Reshaping a nanobody against an F420-dependent oxidoreductase

The surface this nanobody covers is a patch of loops, strands and helices where acidic and basic side chains mingle with a few hydrophobic ones. It belongs to a TIGR03668 family PPOX class F420-dependent oxidoreductase from a Chloroflexota bacterium. All structures and binding outcomes here are computed predictions, and none is a measurement.

Target sequence: MGTANLDIAVIDAGLRRRIARVRVGHFATSEGRIPSVVPVCFVLLGETVYQAIDGKPKSVDPAQLRRVKNVRANPNAALLVDHYVEEWRRLWYVLLRGTARIVDAGTEQRRAIIALRKKYSQYRTTVPLPLDALVIAIDVRQLRHWRASSAGRGRARRPGRPA

Starting nanobody: EVQLVESGGGLVQAGESLRLSCAASGSIIDIASAGWYRQPPGKQREGVAAIFPSGNTIYAESVKGRFAISKANAKNTVYLQMNSLRPEDTAVYYCKVSYEVDDYWGQGTQVTVSS

Modelled complex:
């Protein structure tokens, strides 16, 4: 029965660290009935996931990418973060669902880009991410956390404890 | 270091309204996620409402249509307007602010709704 009935996503400190360690998320969008799933670099700040459209080859306008078109047409989106190893009792995933939006100006854009450049050194070096890059944000409304092992699951954080 | 101060709790009759406030130190409410949680007597803490930097909001089903979360960025404050209060809304209410990779919690304010 995991976290199936969450009206409001709760991302505690342990879950946040687990998500933060993952380098690739699988970003799901749809313009209507046709799904699109692509791997993305991402960062979680607060309750919002950010990715950037970066220094791709000049032949591709960021606004014409499928995921950008899809977000503009349909803001419902998801990010899957998972951990696959051959020791299946160590498997887990987190599915983050929410409202996606384009962030192309302001403090939020800059914060997201700075955080992405911090998490991925390649964005500071081989694939420089400019501070005005187009950003996609997902305001996380719901989540599902599944783990093959239940041993560490469910320790609740109490009010007033540092996360 | 962010500190949160809740206020506005108290004792009210069923059907009445209360407005909770959560004032944050520093100017972070514009760029942070904020929310209200509550812990009813003898029960686990539960989410009530949240507001994102975008201004988007979400609500627990039990309060949808009765409660409204809002923020005043200039005052660095988050509010919870609680209308049509019921005895089951009795709880300690906590403000939470998620900024960057950290979560901050207030110390809580008691709301008691008598029938």

Residues are numbered sequentially along each chain, without an antibody numbering scheme. At the start, the binder's CDR1 touches the target's Glu47 and the helix carrying Thr107 and Arg111. CDR2 lies against the strand from Asp139 to Arg141, CDR3 meets Gly46, Glu47 and Arg16, and framework Tyr37 rests on the target's Val10. Each step alters the parent sequence, meaning the best design so far, and is compared with it.

1. The binder's Asn56 changes to Thr and Tyr59 to Arg, both in CDR2. Predicted binding is weaker. Asn56 donates a hydrogen bond to the target's Asp139, whereas the shorter, branched threonine finds no lasting partner, and the binder's Ser54 lets go of Asp139 too. Position 59 only grazes the target's Ile8 either way, so the loss around Asp139 is the likelier cause. The parent stays.

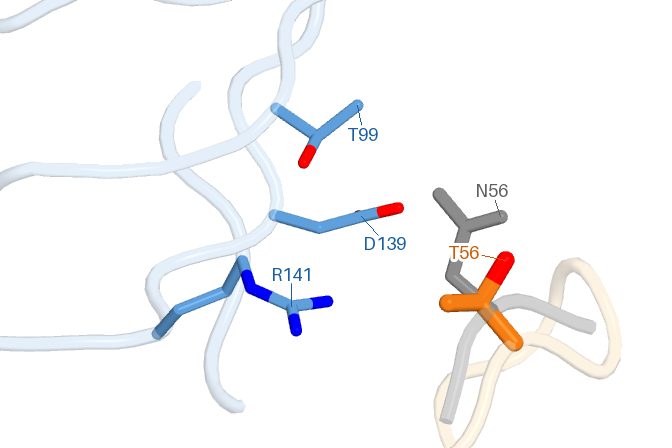
Asn56 to Thr near the target's Thr99, Asp139 and Arg141, with the old side chain in gray, the new one in orange and target residues in blue. In every panel, a dashed line is a polar contact in that particular model; the text goes by what most predictions agree on, which may be fewer bonds.

2. In CDR2, Phe52 changes to Tyr and Tyr59 to Asp. The pair is predicted to be neutral. The new ring still lies against the target's Glu47 and Asp139, and it trades packing on Val140 for a hydrogen bond to that residue's backbone. Asp59 loses a marginal touch on Ile8, while the binder's Tyr99 picks up the target's Arg111. These adjustments bring no net advantage, and neither change is kept.

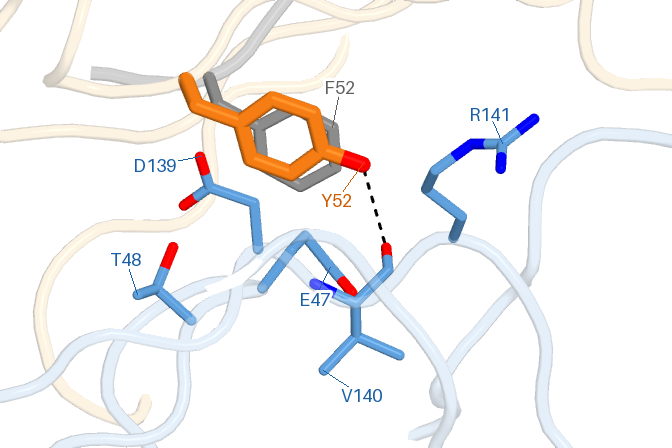
Phe52 to Tyr among the target's Glu47, Asp139, Val140 and Arg141.

3. In CDR3, Asp103 changes to Met. The result is a predicted gain. The aspartate forms a salt bridge with the target's Arg16 but also sits close to the like charge of Glu47. Methionine is uncharged and flexible, and it packs against the target's Asp12. Relief from repulsion, together with the new packing, appears to be worth more than the salt bridge. Met103 joins the parent sequence.

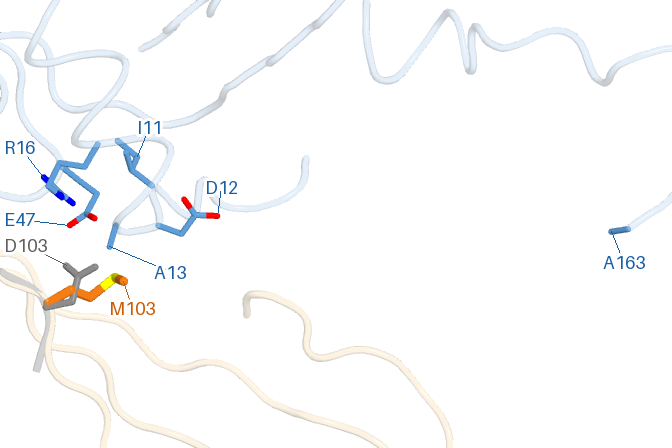
Asp103 to Met near the target's Asp12, Ala13, Arg16 and Glu47.

4. The binder's Phe52 changes to Asn. This design is far less likely to bind, by the model. The phenyl ring spans the target's Glu47, Asp139 and Val140, and with asparagine in its place the nanobody cannot be positioned reliably. There are no new contacts to inspect, but a small polar side chain presumably cannot replace that broad packing surface. Phe52 is retained.

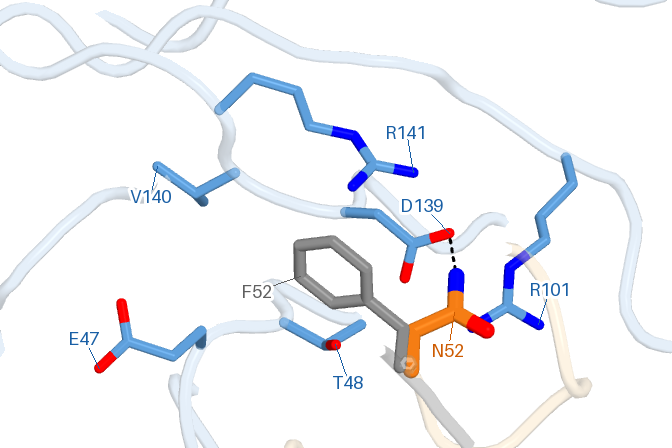
Phe52 to Asn, shown with the target's Glu47, Arg101, Asp139 and Val140.

5. In CDR2, Ala50 changes to Ile. This is predicted to be beneficial. Alanine scarcely reaches the target's Ile8, while isoleucine packs against it, probably filling spare room with hydrophobic surface. The binder's Met103 also gains contact with Ala13. The improvement comes even though the binder's Glu100 loses a salt bridge to Arg111 and its Lys96 moves near the like-charged Arg16. Ile50 is carried forward.

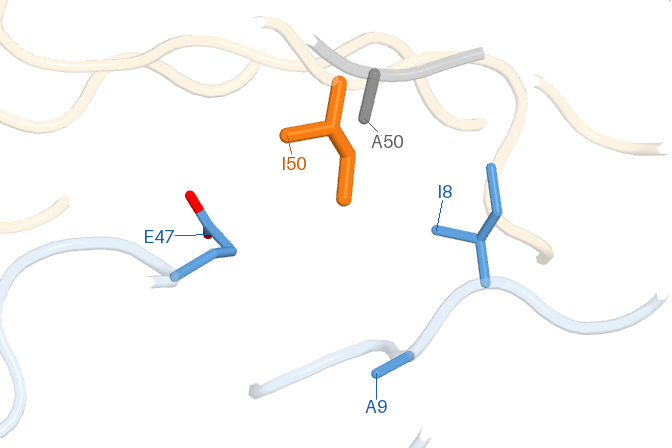
Ala50 to Ile beside the target's Ile8, Ala9 and Glu47.

6. Ile31 in CDR1 changes to Asp, and Phe52 to Tyr. Together they are predicted to be deleterious. In this parent Ile31 has no stable contact, and Asp31 packs against the target's Arg111 without forming a salt bridge. Tyr52 again swaps packing on Val140 for a backbone hydrogen bond. An acid lacking a charge partner may be costly to bury, but the contacts do not clearly explain the loss. Both changes are dropped.

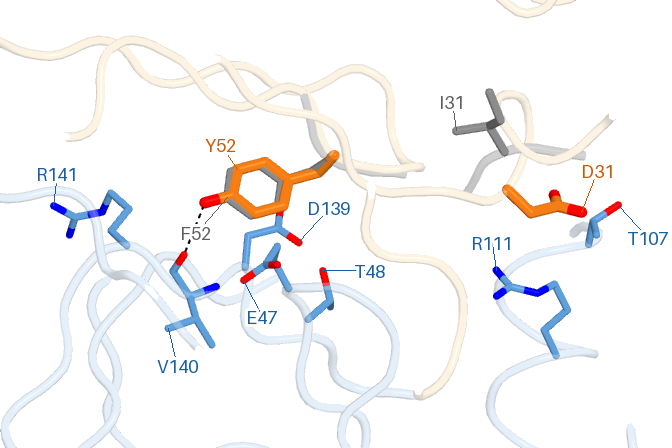
Phe52 to Tyr and Ile31 to Asp, with the target's Glu47, Thr107, Arg111, Asp139 and Val140.

7. In CDR2, Phe52 changes to Glu and Ile58 to Tyr. Predicted binding weakens. The nanobody adopts a different pose, in which Glu52 leaves the ring's old site to form a salt bridge with the target's Arg141 and a hydrogen bond with Thr99. Tyr58 also bonds to Thr99 and packs on Arg141 and Gln142, giving up Ile8. The new polar contacts seem a poor exchange for the original packing, though the two changes cannot be separated. The parent stands.

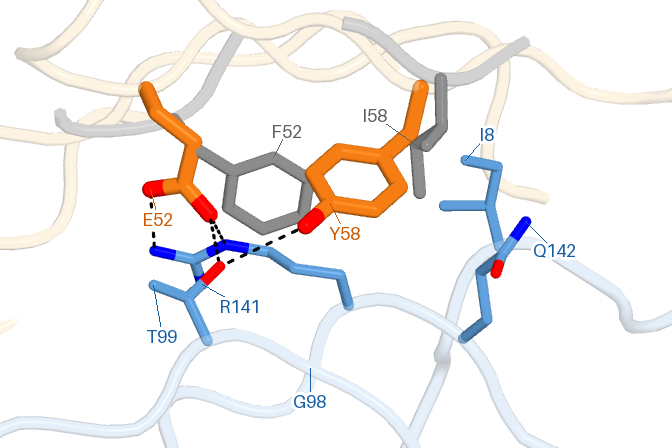
Ile58 to Tyr and Phe52 to Glu near the target's Ile8, Thr99, Arg141 and Gln142, with the old binder laid onto the new pose.

8. In CDR2, Ile58 changes to His and Tyr59 to Ser. Predicted binding is stronger. Histidine preserves the packing on the target's Ile8 and Arg141 and adds a hydrogen bond to Asp7, as suits a flat ring with polar edges. Ser59, like the tyrosine, only brushes Ile8. The pose shifts, bringing the binder's Tyr37 onto Ile8, its Ile50 onto Glu47 and its Lys96 away from Arg16. His58 looks the likelier contributor but is not tested alone. Both changes enter the parent sequence.

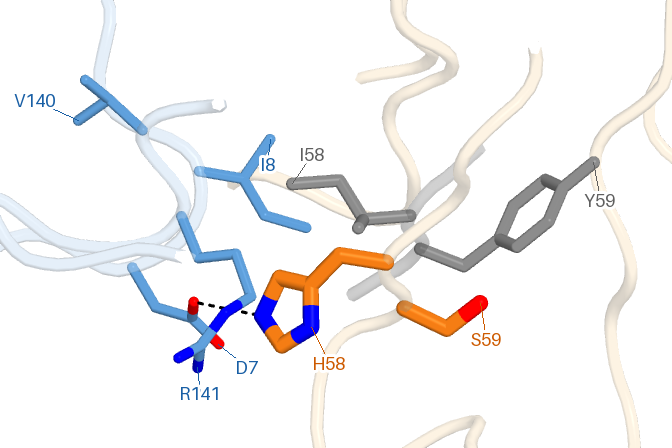
Ile58 to His and Tyr59 to Ser, with the target's Asp7, Ile8, Val140 and Arg141.

9. The binder's Ile50 changes to Leu and Phe52 to Tyr. The outcome is a predicted loss. Leucine still packs on the target's Ile8 but no longer on Glu47, while Tyr52 keeps the ring's contacts and bonds to the Val140 backbone. In CDR3, Val101 loses the target's Arg16 and Met103 loses Val10. Isoleucine's branching may fit this space better, although the tyrosine could share the blame. Neither is adopted.

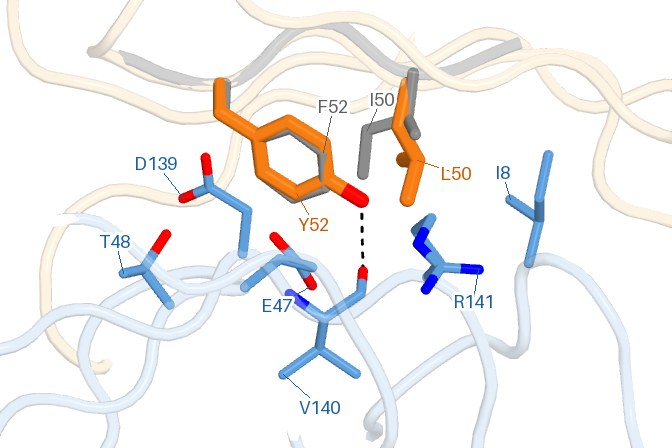
Phe52 to Tyr and Ile50 to Leu among the target's Ile8, Glu47, Asp139 and Val140.

10. In CDR2, Ser54 changes to Asp and His58 to Glu. The combination is predicted to be severely damaging. Ser54 packs on the target's Arg101 and hydrogen-bonds to Asp139, whereas Asp54 loses these contacts and sets its charge beside Asp139. Glu58 gains a salt bridge with Arg141 but gives up the bond to Asp7. Adding acids near the target's own acids plausibly costs more than the bridge returns. The parent is unchanged.

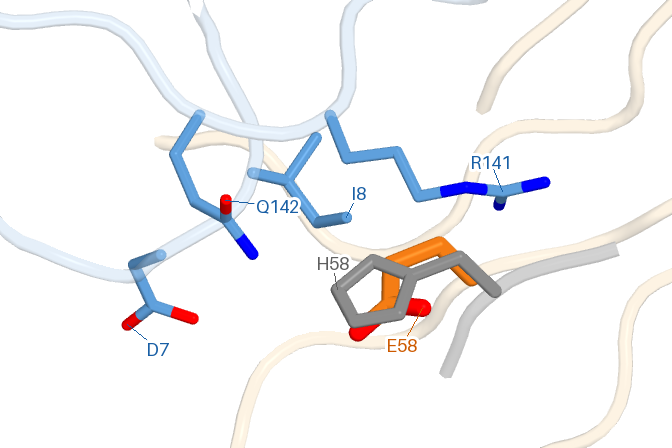
His58 to Glu near the target's Asp7, Ile8, Arg141 and Gln142.

11. Ile31 in CDR1 changes to Leu, and Ser54 in CDR2 to Gly. The pair is predicted to be advantageous. Ile31 only skims the target's Arg111, while leucine, branching farther from the backbone, packs along the helix on Thr107, Glu108 and Arg111. Glycine surrenders the serine's bond to Asp139 and just grazes Arg101 and Glu108. The helix packing may drive the gain, or glycine may help the loop settle. Both changes are kept.

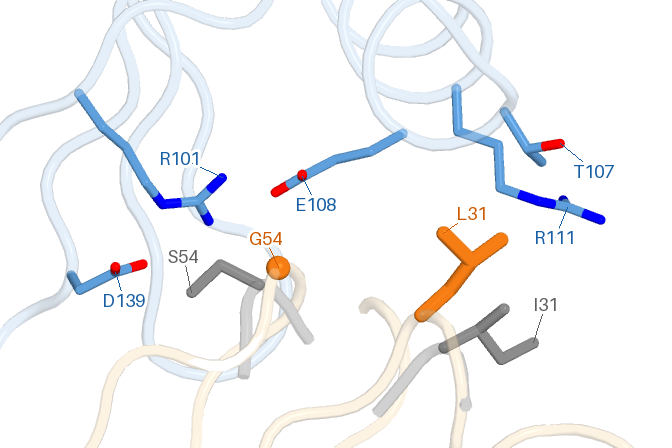
Ile31 to Leu and Ser54 to Gly, with the target's Arg101, Thr107, Glu108, Arg111 and Asp139.

12. Pro53 in CDR2 changes to Lys, and Ser98 in CDR3 to Tyr. Predicted binding is much weaker. The proline's backbone bond to the target's Arg101 disappears, and lysine packs on Glu108 with its charge near Arg111. Tyr98 spreads over Arg16, Leu45 and Gly46 but lacks the serine's hydrogen bond to Glu47. The binder's Leu31 also comes away from Thr107 and Glu108. Either change could be responsible, and both are discarded.

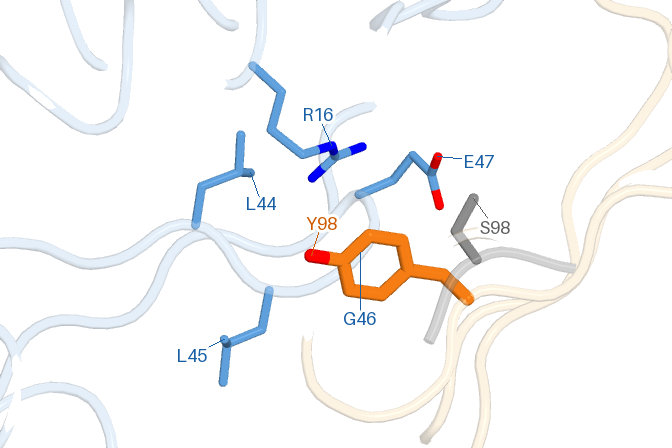
Ser98 to Tyr near the target's Arg16, Leu45, Gly46 and Glu47.

13. In CDR2, Gly54 changes to Asp and Ser59 to Tyr. A large loss is predicted. Asp54 forms a salt bridge with the target's Arg101, yet again sits near Asp139. The binder's Asn56 loses its bond to Asp139, and His58 loses Asp7. Since Tyr59 hardly meets the target and is present in earlier parents, suspicion falls on the aspartate, which is shared with step 10. The parent is retained.

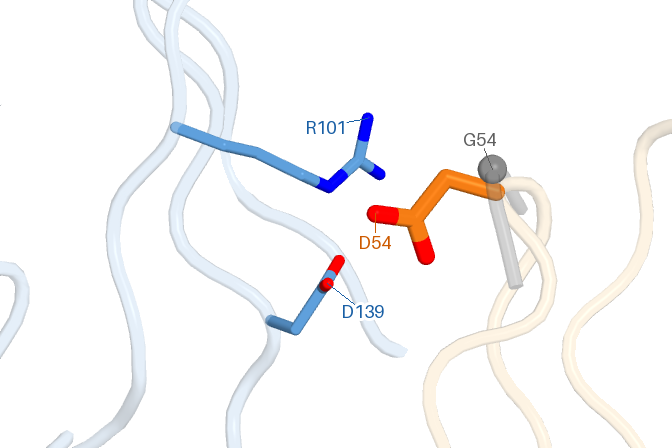
Gly54 to Asp beside the target's Arg101 and Asp139.

14. In CDR3, Ser98 changes to Ile. The model makes this design much less likely to bind. Isoleucine packs on the target's Gly46 and Glu47 but cannot supply the serine's hydrogen bond to Glu47. Farther away, the binder's Tyr37 loses Val10, His58 loses its bond to Asp7, and Val101 loses Arg16. This single change suggests that the site needs a small hydrogen-bond donor, which also fits the tyrosine in step 12. Ser98 stays.

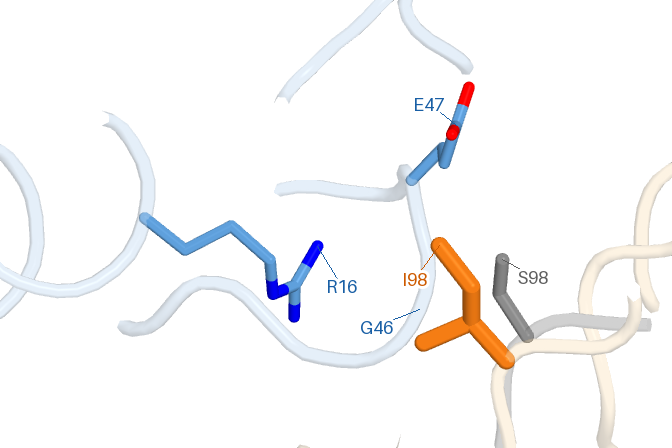
Ser98 to Ile near the target's Arg16, Gly46 and Glu47.

15. In CDR2, Phe52 changes to Lys and Asn56 to Phe. The pair is predicted to be strongly deleterious. The changes remove both the ring lying on the target's Glu47, Asp139 and Val140 and the amide bonded to Asp139, and no dependable pose emerges. Lysine might seem suited to those acids, but the result agrees with step 4 in pointing to a need for the ring. Neither change is kept.

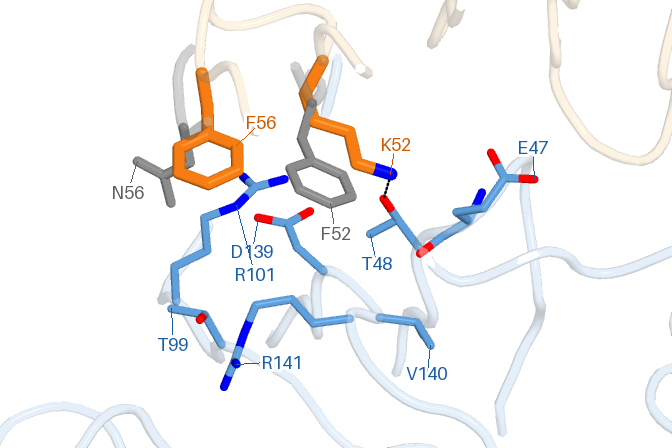
Phe52 to Lys and Asn56 to Phe, shown with the target's Glu47, Thr99, Asp139, Val140 and Arg141.

The best design overall comes from step 11 and carries Ile31 to Leu, Ala50 to Ile, Ser54 to Gly, Ile58 to His, Tyr59 to Ser and Asp103 to Met. Its predicted binding is far stronger than the starting nanobody's, and its interface is modelled with confidence.

Final nanobody: EVQLVESGGGLVQAGESLRLSCAASGSIIDLASAGWYRQPPGKQREGVAIIFPGGNTHSAESVKGRFAISKANAKNTVYLQMNSLRPEDTAVYYCKVSYEVDMYWGQGTQVTVSS

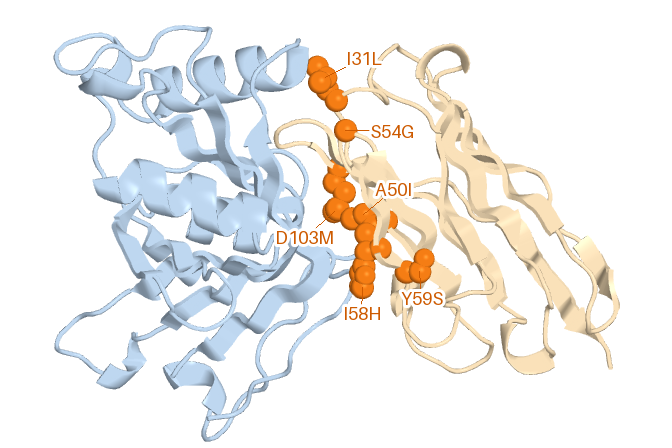
The final complex, with the target in pale blue, the binder in pale orange and the side chains that differ from the start as orange spheres.

The predictions favor a binder with an aromatic ring at position 52, preferably Phe, over the target's Glu47, Asp139 and Val140. Around it they favor compact hydrogen-bond donors: Ser98 for Glu47 and, less directly tested, Asn56 for Asp139 and His58 for Asp7. The binder's Lys96 and Ser33 also engage Glu47, but are never varied. Hydrophobic side chains suit the target's N-terminal loop, with the binder's Ile50 on Ile8 and Met103 on Val10. Leu31 against the Thr107 to Arg111 helix and Gly54 are favored as a pair, while position 59 makes little contact.

The predictions argue against losing the ring at 52, putting bulk at 98, or placing acids near the target's own, especially at 54 and 103. On this mixed surface, a salt bridge to an arginine seems to be a poor bargain when it brings a like charge close or displaces good packing.